# A nanobody against a ubiquitin-like domain from Lymnaeoidea

A phenylalanine on one strand of the target lay at the centre of this site, surrounded by side chains from the nanobody's framework and all three CDRs. The target was a ubiquitin-like domain-containing protein from Lymnaeoidea, possibly just one domain of it. All structures and binding outcomes here came from computational prediction, and none was measured in an experiment.

Target sequence: MSSSTSTYFDDDEGPREISGFVSLELILQHGHHGTASVFRVEFPLFSSIKLLKKDMEPRIKVKPEFQEWFYKGILLKDDDTMLSLKVNVDDKIVVKERT

Starting nanobody: QVQLVESGGGLVQAGGSLRLSCAASGSISSSNIMGWYRQAPGKQRELVAVIFSTGLTGYADSVEGRSTISSDNAKNTVYLQLSSLKPEDTAVYYCNALKGYSDSSGRISRYWGQGTQVTVSS

Numbering runs sequentially along each chain, with no antibody scheme. That central residue, target Phe21, touched binder Ile33, Tyr37, Leu47, Val50 and Leu98. Each mutant was made from, and compared with, the best design so far, called the incumbent.

## Target Glu42 and the helix face

For the Arg110→Glu mutant, predicted affinity declined sharply. Binder Arg110, in CDR3, had formed a salt bridge with target Glu42, and the mutant could not be placed reliably on the target. Reversing the charge probably turned an attraction into a repulsion.

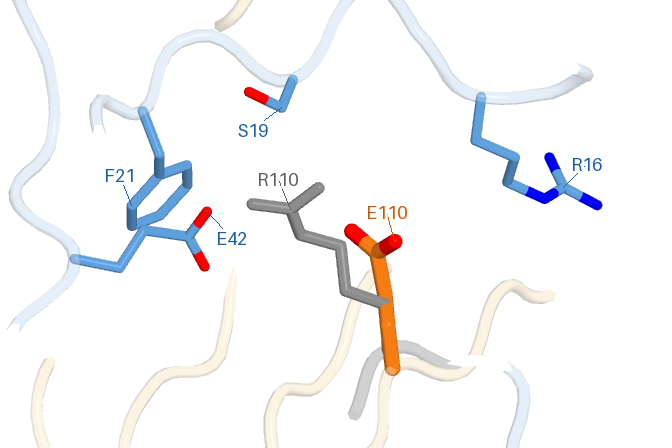
Arg110→Glu overlaid on the earlier pose near target Phe21 and Glu42, with the old side chain gray, the new one orange and target residues blue. Each close-up shows one of several predicted models, with close polar atoms joined by dashes; the text counts only contacts that most of the models share.

According to the model, Phe52→Tyr, Leu98→Thr and Tyr111→Val together greatly decreased binding. Binder Phe52, in CDR2, had rested against target Pro44 and the helix residues Leu51, Leu52 and Asp55. In CDR3, Leu98 had touched target Phe21 and Glu42, while Tyr111 had no lasting contact. No clear binding mode remained. Added polarity at two hydrophobic contacts was a plausible cause, but the three effects could not be separated.

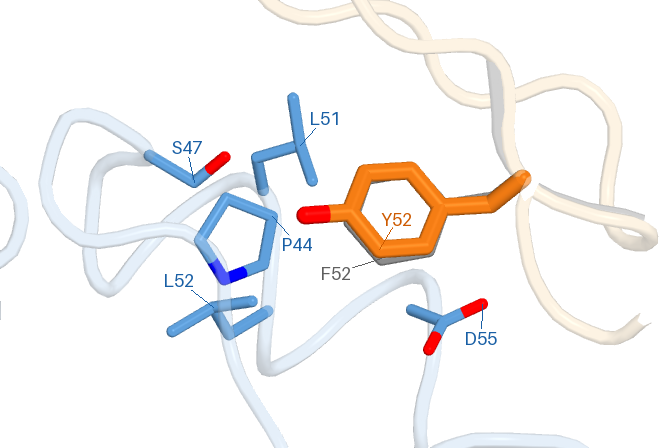
Phe52→Tyr overlaid on the earlier pose, with target Pro44, Leu51, Leu52 and Asp55.

The Phe52→Leu mutant was compared with the incumbent, and its predicted binding was judged far worse. Leucine kept the position hydrophobic, yet the model found no dependable pose. The smaller, branched side chain probably could not cover the patch between target Pro44 and the helix as the flat ring had.

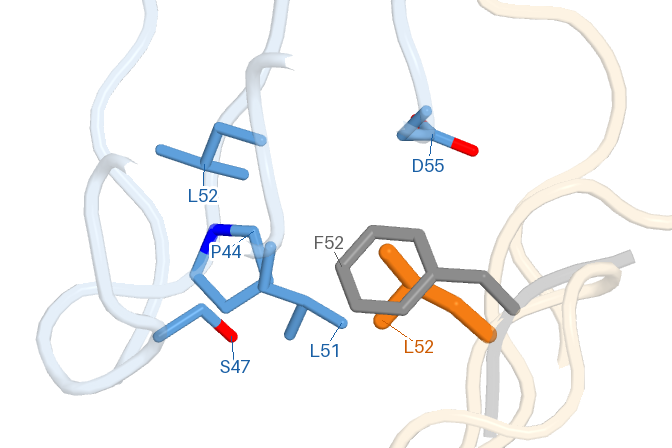
Phe52→Leu beside target Pro44, Leu51, Leu52 and Asp55.

## Around target Phe21

Once Ile33→Trp was made, the modelled interaction was undermined. Binder Ile33, in CDR1, had lain against target Phe21, and with tryptophan the placement became uncertain. The indole may have been too bulky for a space shared with several other side chains.

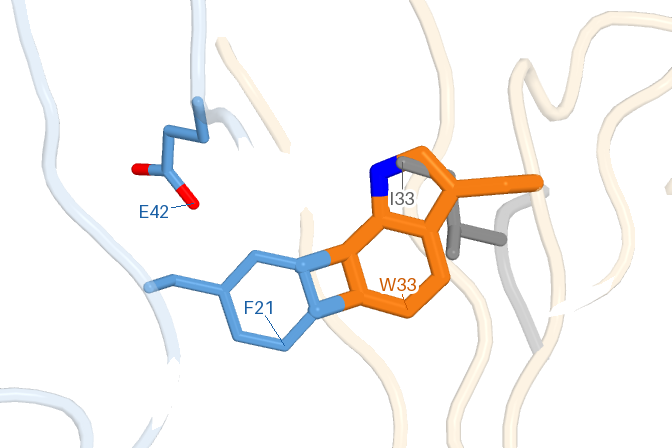
Ile33→Trp near target Phe21 and Glu42.

For the mutant combining Ile33→Ser, Val50→Asn and Lys99→Met, computed affinity fell steeply, and no convincing complex emerged. Binder Ile33 had covered target Phe21, and Val50 in CDR2 had touched target Phe21, Pro44 and Phe46. Lys99 in CDR3 had made no steady contact. Polar groups lose favourable contacts with water when buried against such rings, which could explain the result, although no single mutation was isolated.

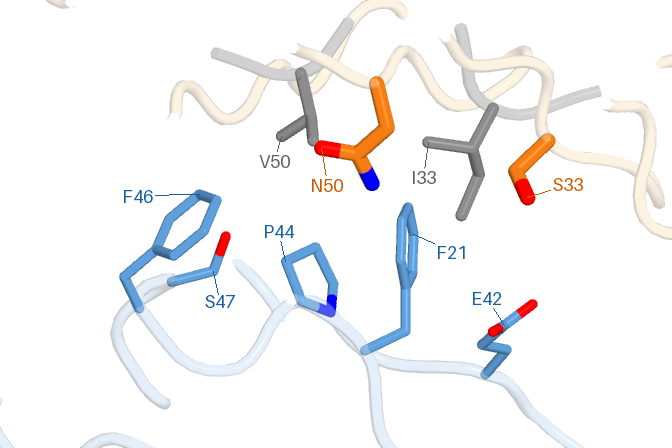
Val50→Asn and Ile33→Ser among target Phe21, Pro44 and Phe46.

## CDR3 and the strand from target Arg40 to Glu42

In the model, Lys99→Glu left binding essentially unaffected, and the incumbent was kept. The pose shifted, but neither side chain held a steady contact with the target. Lying outside the interface probably let this position tolerate a charge reversal.

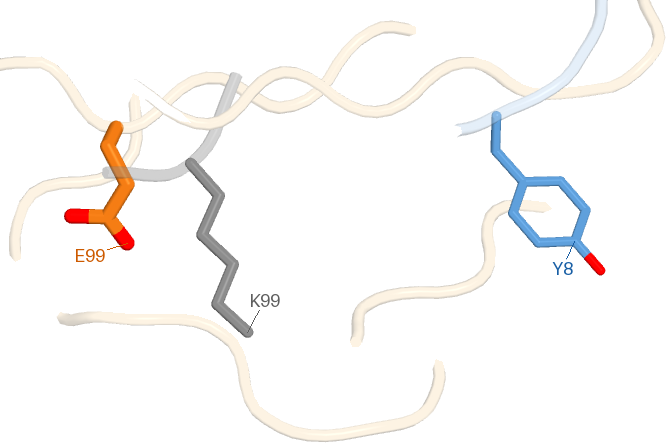
Lys99→Glu, shown with target Tyr8.

The mutant carrying Leu98→His, Tyr101→His and Arg107→His was judged about equivalent in predicted binding and was not adopted. In a shifted pose, binder His98 kept the leucine's contacts with target Phe21 and Glu42 and added a hydrogen bond to Glu42. Binder Tyr101 had touched target Val41 and Arg59, whereas His101 lost Val41 and hydrogen-bonded to Arg59. Position 107 stayed clear of the target. The new bonds may have merely offset the loss of hydrophobic surface.

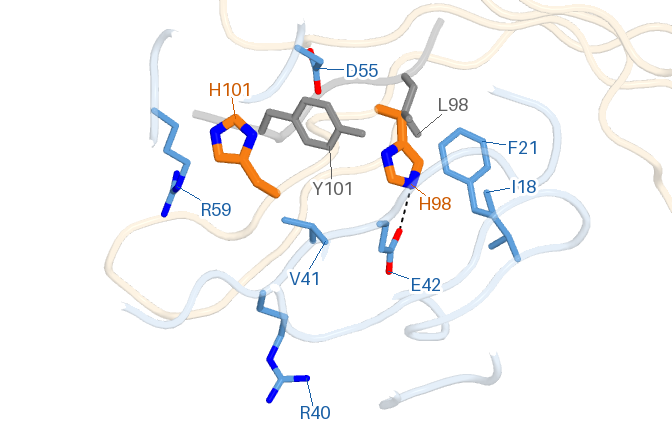
Tyr101→His and Leu98→His with target Phe21, Val41, Glu42 and Arg59.

With Tyr101→Gln, the predicted interaction was severely weakened. The tyrosine's contacts with target Val41 and Arg59 gave way to an unresolved pose. Glutamine can hydrogen-bond but has no ring, so its contrast with the histidine mutant suggested that a flat side chain mattered here.

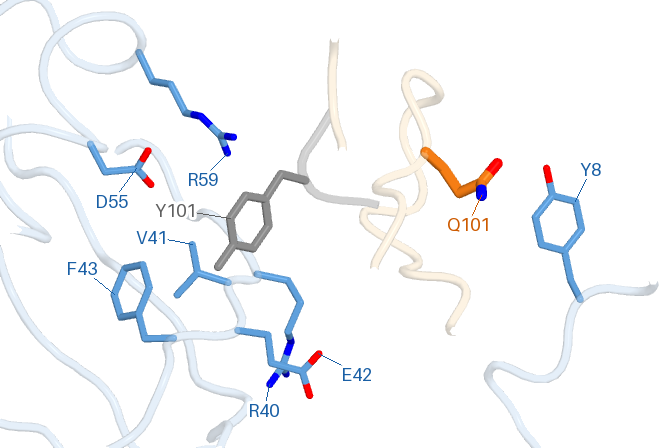
Tyr101→Gln overlaid on the earlier pose, near target Arg40, Val41 and Arg59.

For the mutant with Lys99→Arg, Asp103→Glu and Ile108→Phe, predicted affinity improved, and it became the incumbent. Binder Ile108 had touched only target Glu42, while Phe108 lay along Arg40, Val41 and Glu42. Positions 99 and 103 made no steady contact before or after. The pose shifted, bringing binder Thr54 against target Asp55 and moving binder Tyr101 from target Arg59 to Arg40. The ring's broader coverage of the strand was the likeliest explanation, but Phe108 was never tested alone.

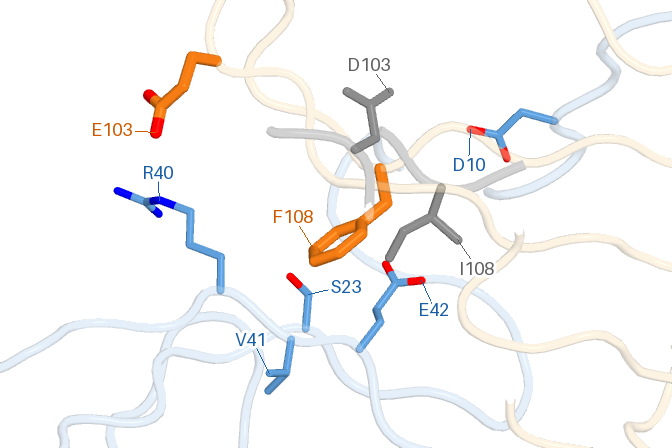
Ile108→Phe and Asp103→Glu, with target Arg40, Val41 and Glu42.

## Aliphatic contacts on the helix and strands

The model indicated that Leu56→Ile, Leu98→Ile and Arg107→Ser together reduced binding heavily, leaving no trustworthy pose. Binder Leu56, in CDR2, had leaned on target Leu51, Lys54 and Asp55 in the helix, and Leu98 on target Phe21 and Glu42. Arg107 had no steady partner. Isoleucine branches closer to the backbone than leucine and may have fitted poorly at either site, though the loss could not be assigned to one mutation.

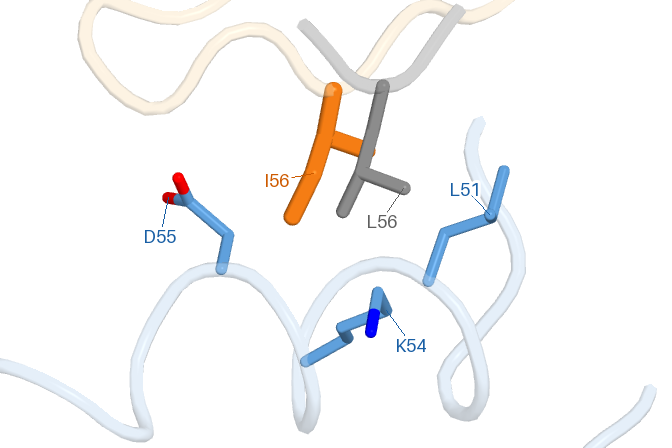
Leu56→Ile against target Leu51, Lys54 and Asp55.

Set against the incumbent, the Ile33→Val mutant was predicted to bind far worse. Binder Ile33 by then reached both target Phe21 and Pro44, and removing a single carbon left the model unsure of the complex. Taken with the tryptophan result, this suggested a space closely matched to isoleucine.

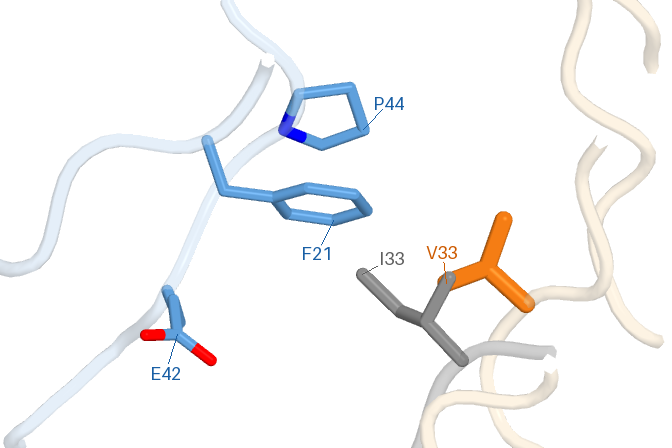
Ile33→Val beside target Phe21 and Pro44.

## The charged strand residues

Once Arg110→Trp was introduced, the computed interaction was badly undermined, and no settled pose was found. In the incumbent, binder Arg110 lay against target Ile18 and Phe21 while pairing with Glu42. Tryptophan offered hydrophobic surface but no salt bridge. As with glutamate, the missing positive charge was the probable cause.

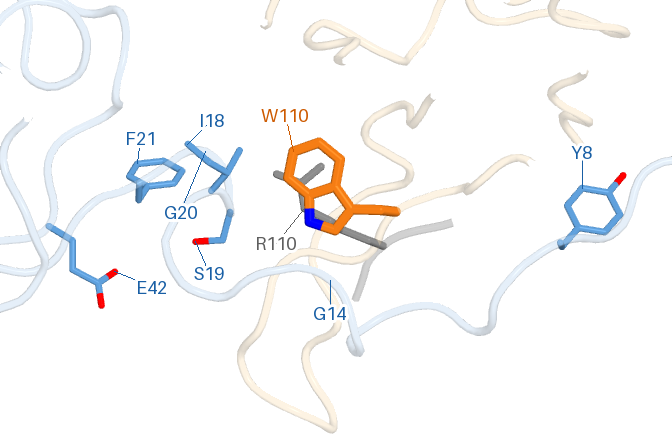
Arg110→Trp near target Ile18, Phe21 and Glu42.

For the Tyr101→Glu mutant, expected affinity dropped sharply. Binder Tyr101 had rested on target Arg40. A carboxylate might in principle have paired with that arginine, but no reliable complex formed in the model. Like glutamine, glutamate lacked a ring to lay against the target, which may have mattered more than charge.

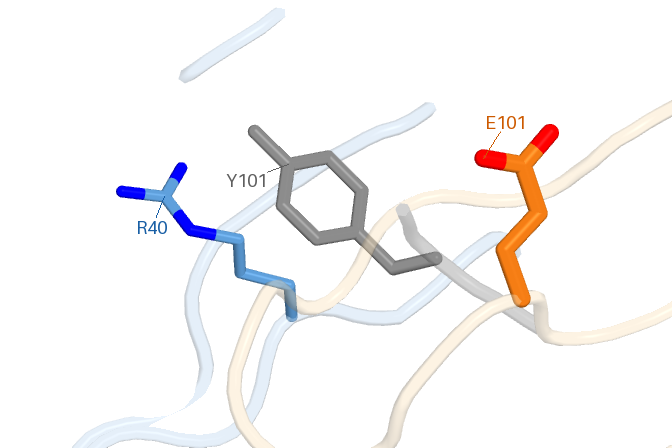
Tyr101→Glu overlaid on the earlier pose beside target Arg40.

## CDR2, the Phe46 loop and the helix

According to the model, Tyr59→Ser increased binding, and the mutation was carried forward. Binder position 59 only grazed target Phe46, with either side chain. Elsewhere, binder Tyr111 gained a contact with target Phe9. The local contacts did not explain the improvement.

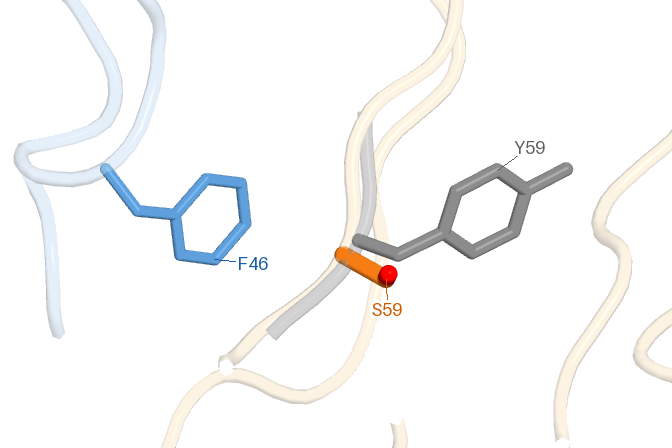
Tyr59→Ser near target Phe46.

Phe52→Tyr, this time alone, was judged far worse than the incumbent in predicted binding. The phenylalanine had still been seated among target Pro44, Leu51, Leu52 and Asp55, and the tyrosine mutant had no well-defined pose. The patch apparently had no room or suitable partner for a hydroxyl. This mutation might therefore have been enough to account for the earlier triple mutant that contained it.

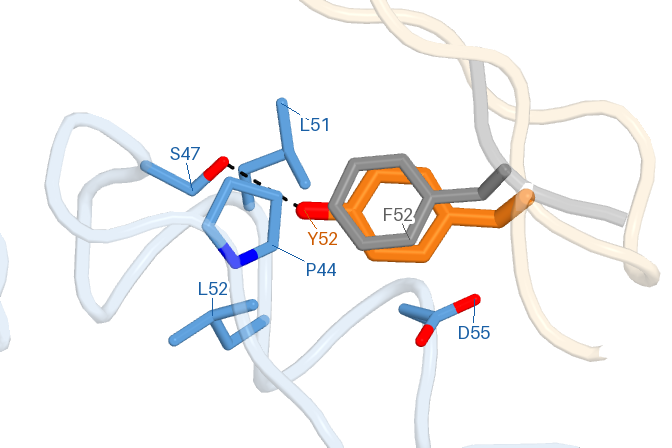
Phe52→Tyr among target Pro44, Leu51, Leu52 and Asp55.

With Gly58→Asp, the modelled interaction was strengthened, and this mutant became the incumbent. Binder Gly58 had only brushed target Phe46. The aspartate touched target Phe46, Ser47 and Leu51 and hydrogen-bonded to Ser47. It probably helped by filling empty space between loop and helix while giving its carboxylate a polar partner.

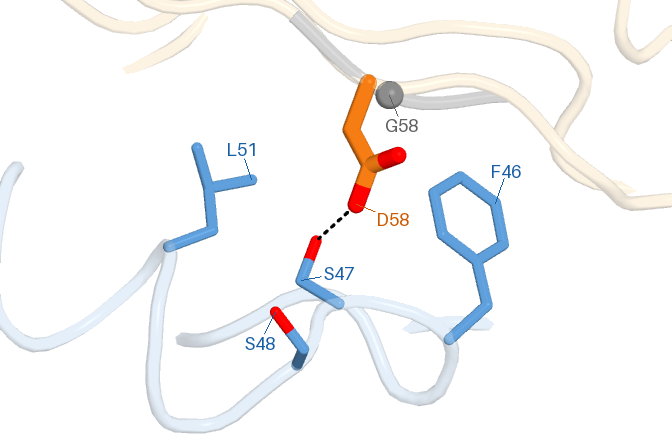
Gly58→Asp with target Phe46, Ser47, Ser48 and Leu51.

## The assembled interface

That mutant was the best design overall and was predicted to bind far better than the starting nanobody, with a confidently modelled interface. It carried Gly58→Asp, Tyr59→Ser, Lys99→Arg, Asp103→Glu and Ile108→Phe.

Final nanobody: QVQLVESGGGLVQAGGSLRLSCAASGSISSSNIMGWYRQAPGKQRELVAVIFSTGLTDSADSVEGRSTISSDNAKNTVYLQLSSLKPEDTAVYYCNALRGYSESSGRFSRYWGQGTQVTVSS

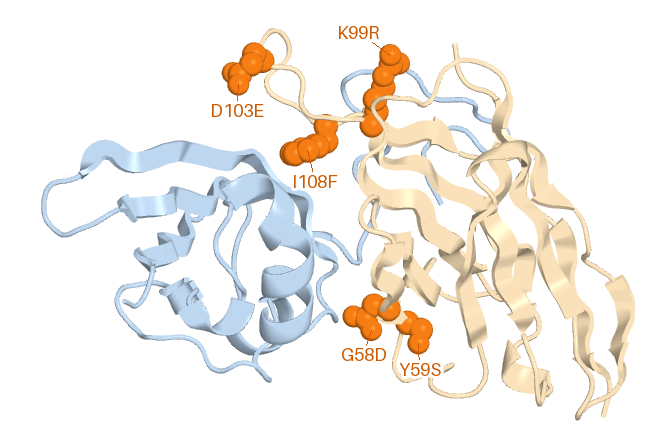
The whole final complex, with the target pale blue, the binder pale orange and side chains that differ from the start as orange spheres.

## What the target wanted from a binder

The predictions favoured a closely fitted hydrophobic core over target Phe21, Pro44 and the helix. Binder position 33 did best with isoleucine and position 52 with phenylalanine, and both larger and smaller replacements were disfavoured. Binder Tyr37, Leu47, Val50 and Leu56 completed this surface, although none was varied alone.

Along the charged strand, the predictions favoured binder Arg110 to pair with target Glu42, a ring at binder position 101, and probably phenylalanine at 108. Near target Ser47, they preferred aspartate to glycine at binder position 58, with serine beside it at 59 for reasons the contacts left unclear. The changes to avoid were resizing the core side chains, adding polar groups to them, removing the positive charge at 110, and replacing the ring at 101 with a flexible polar chain.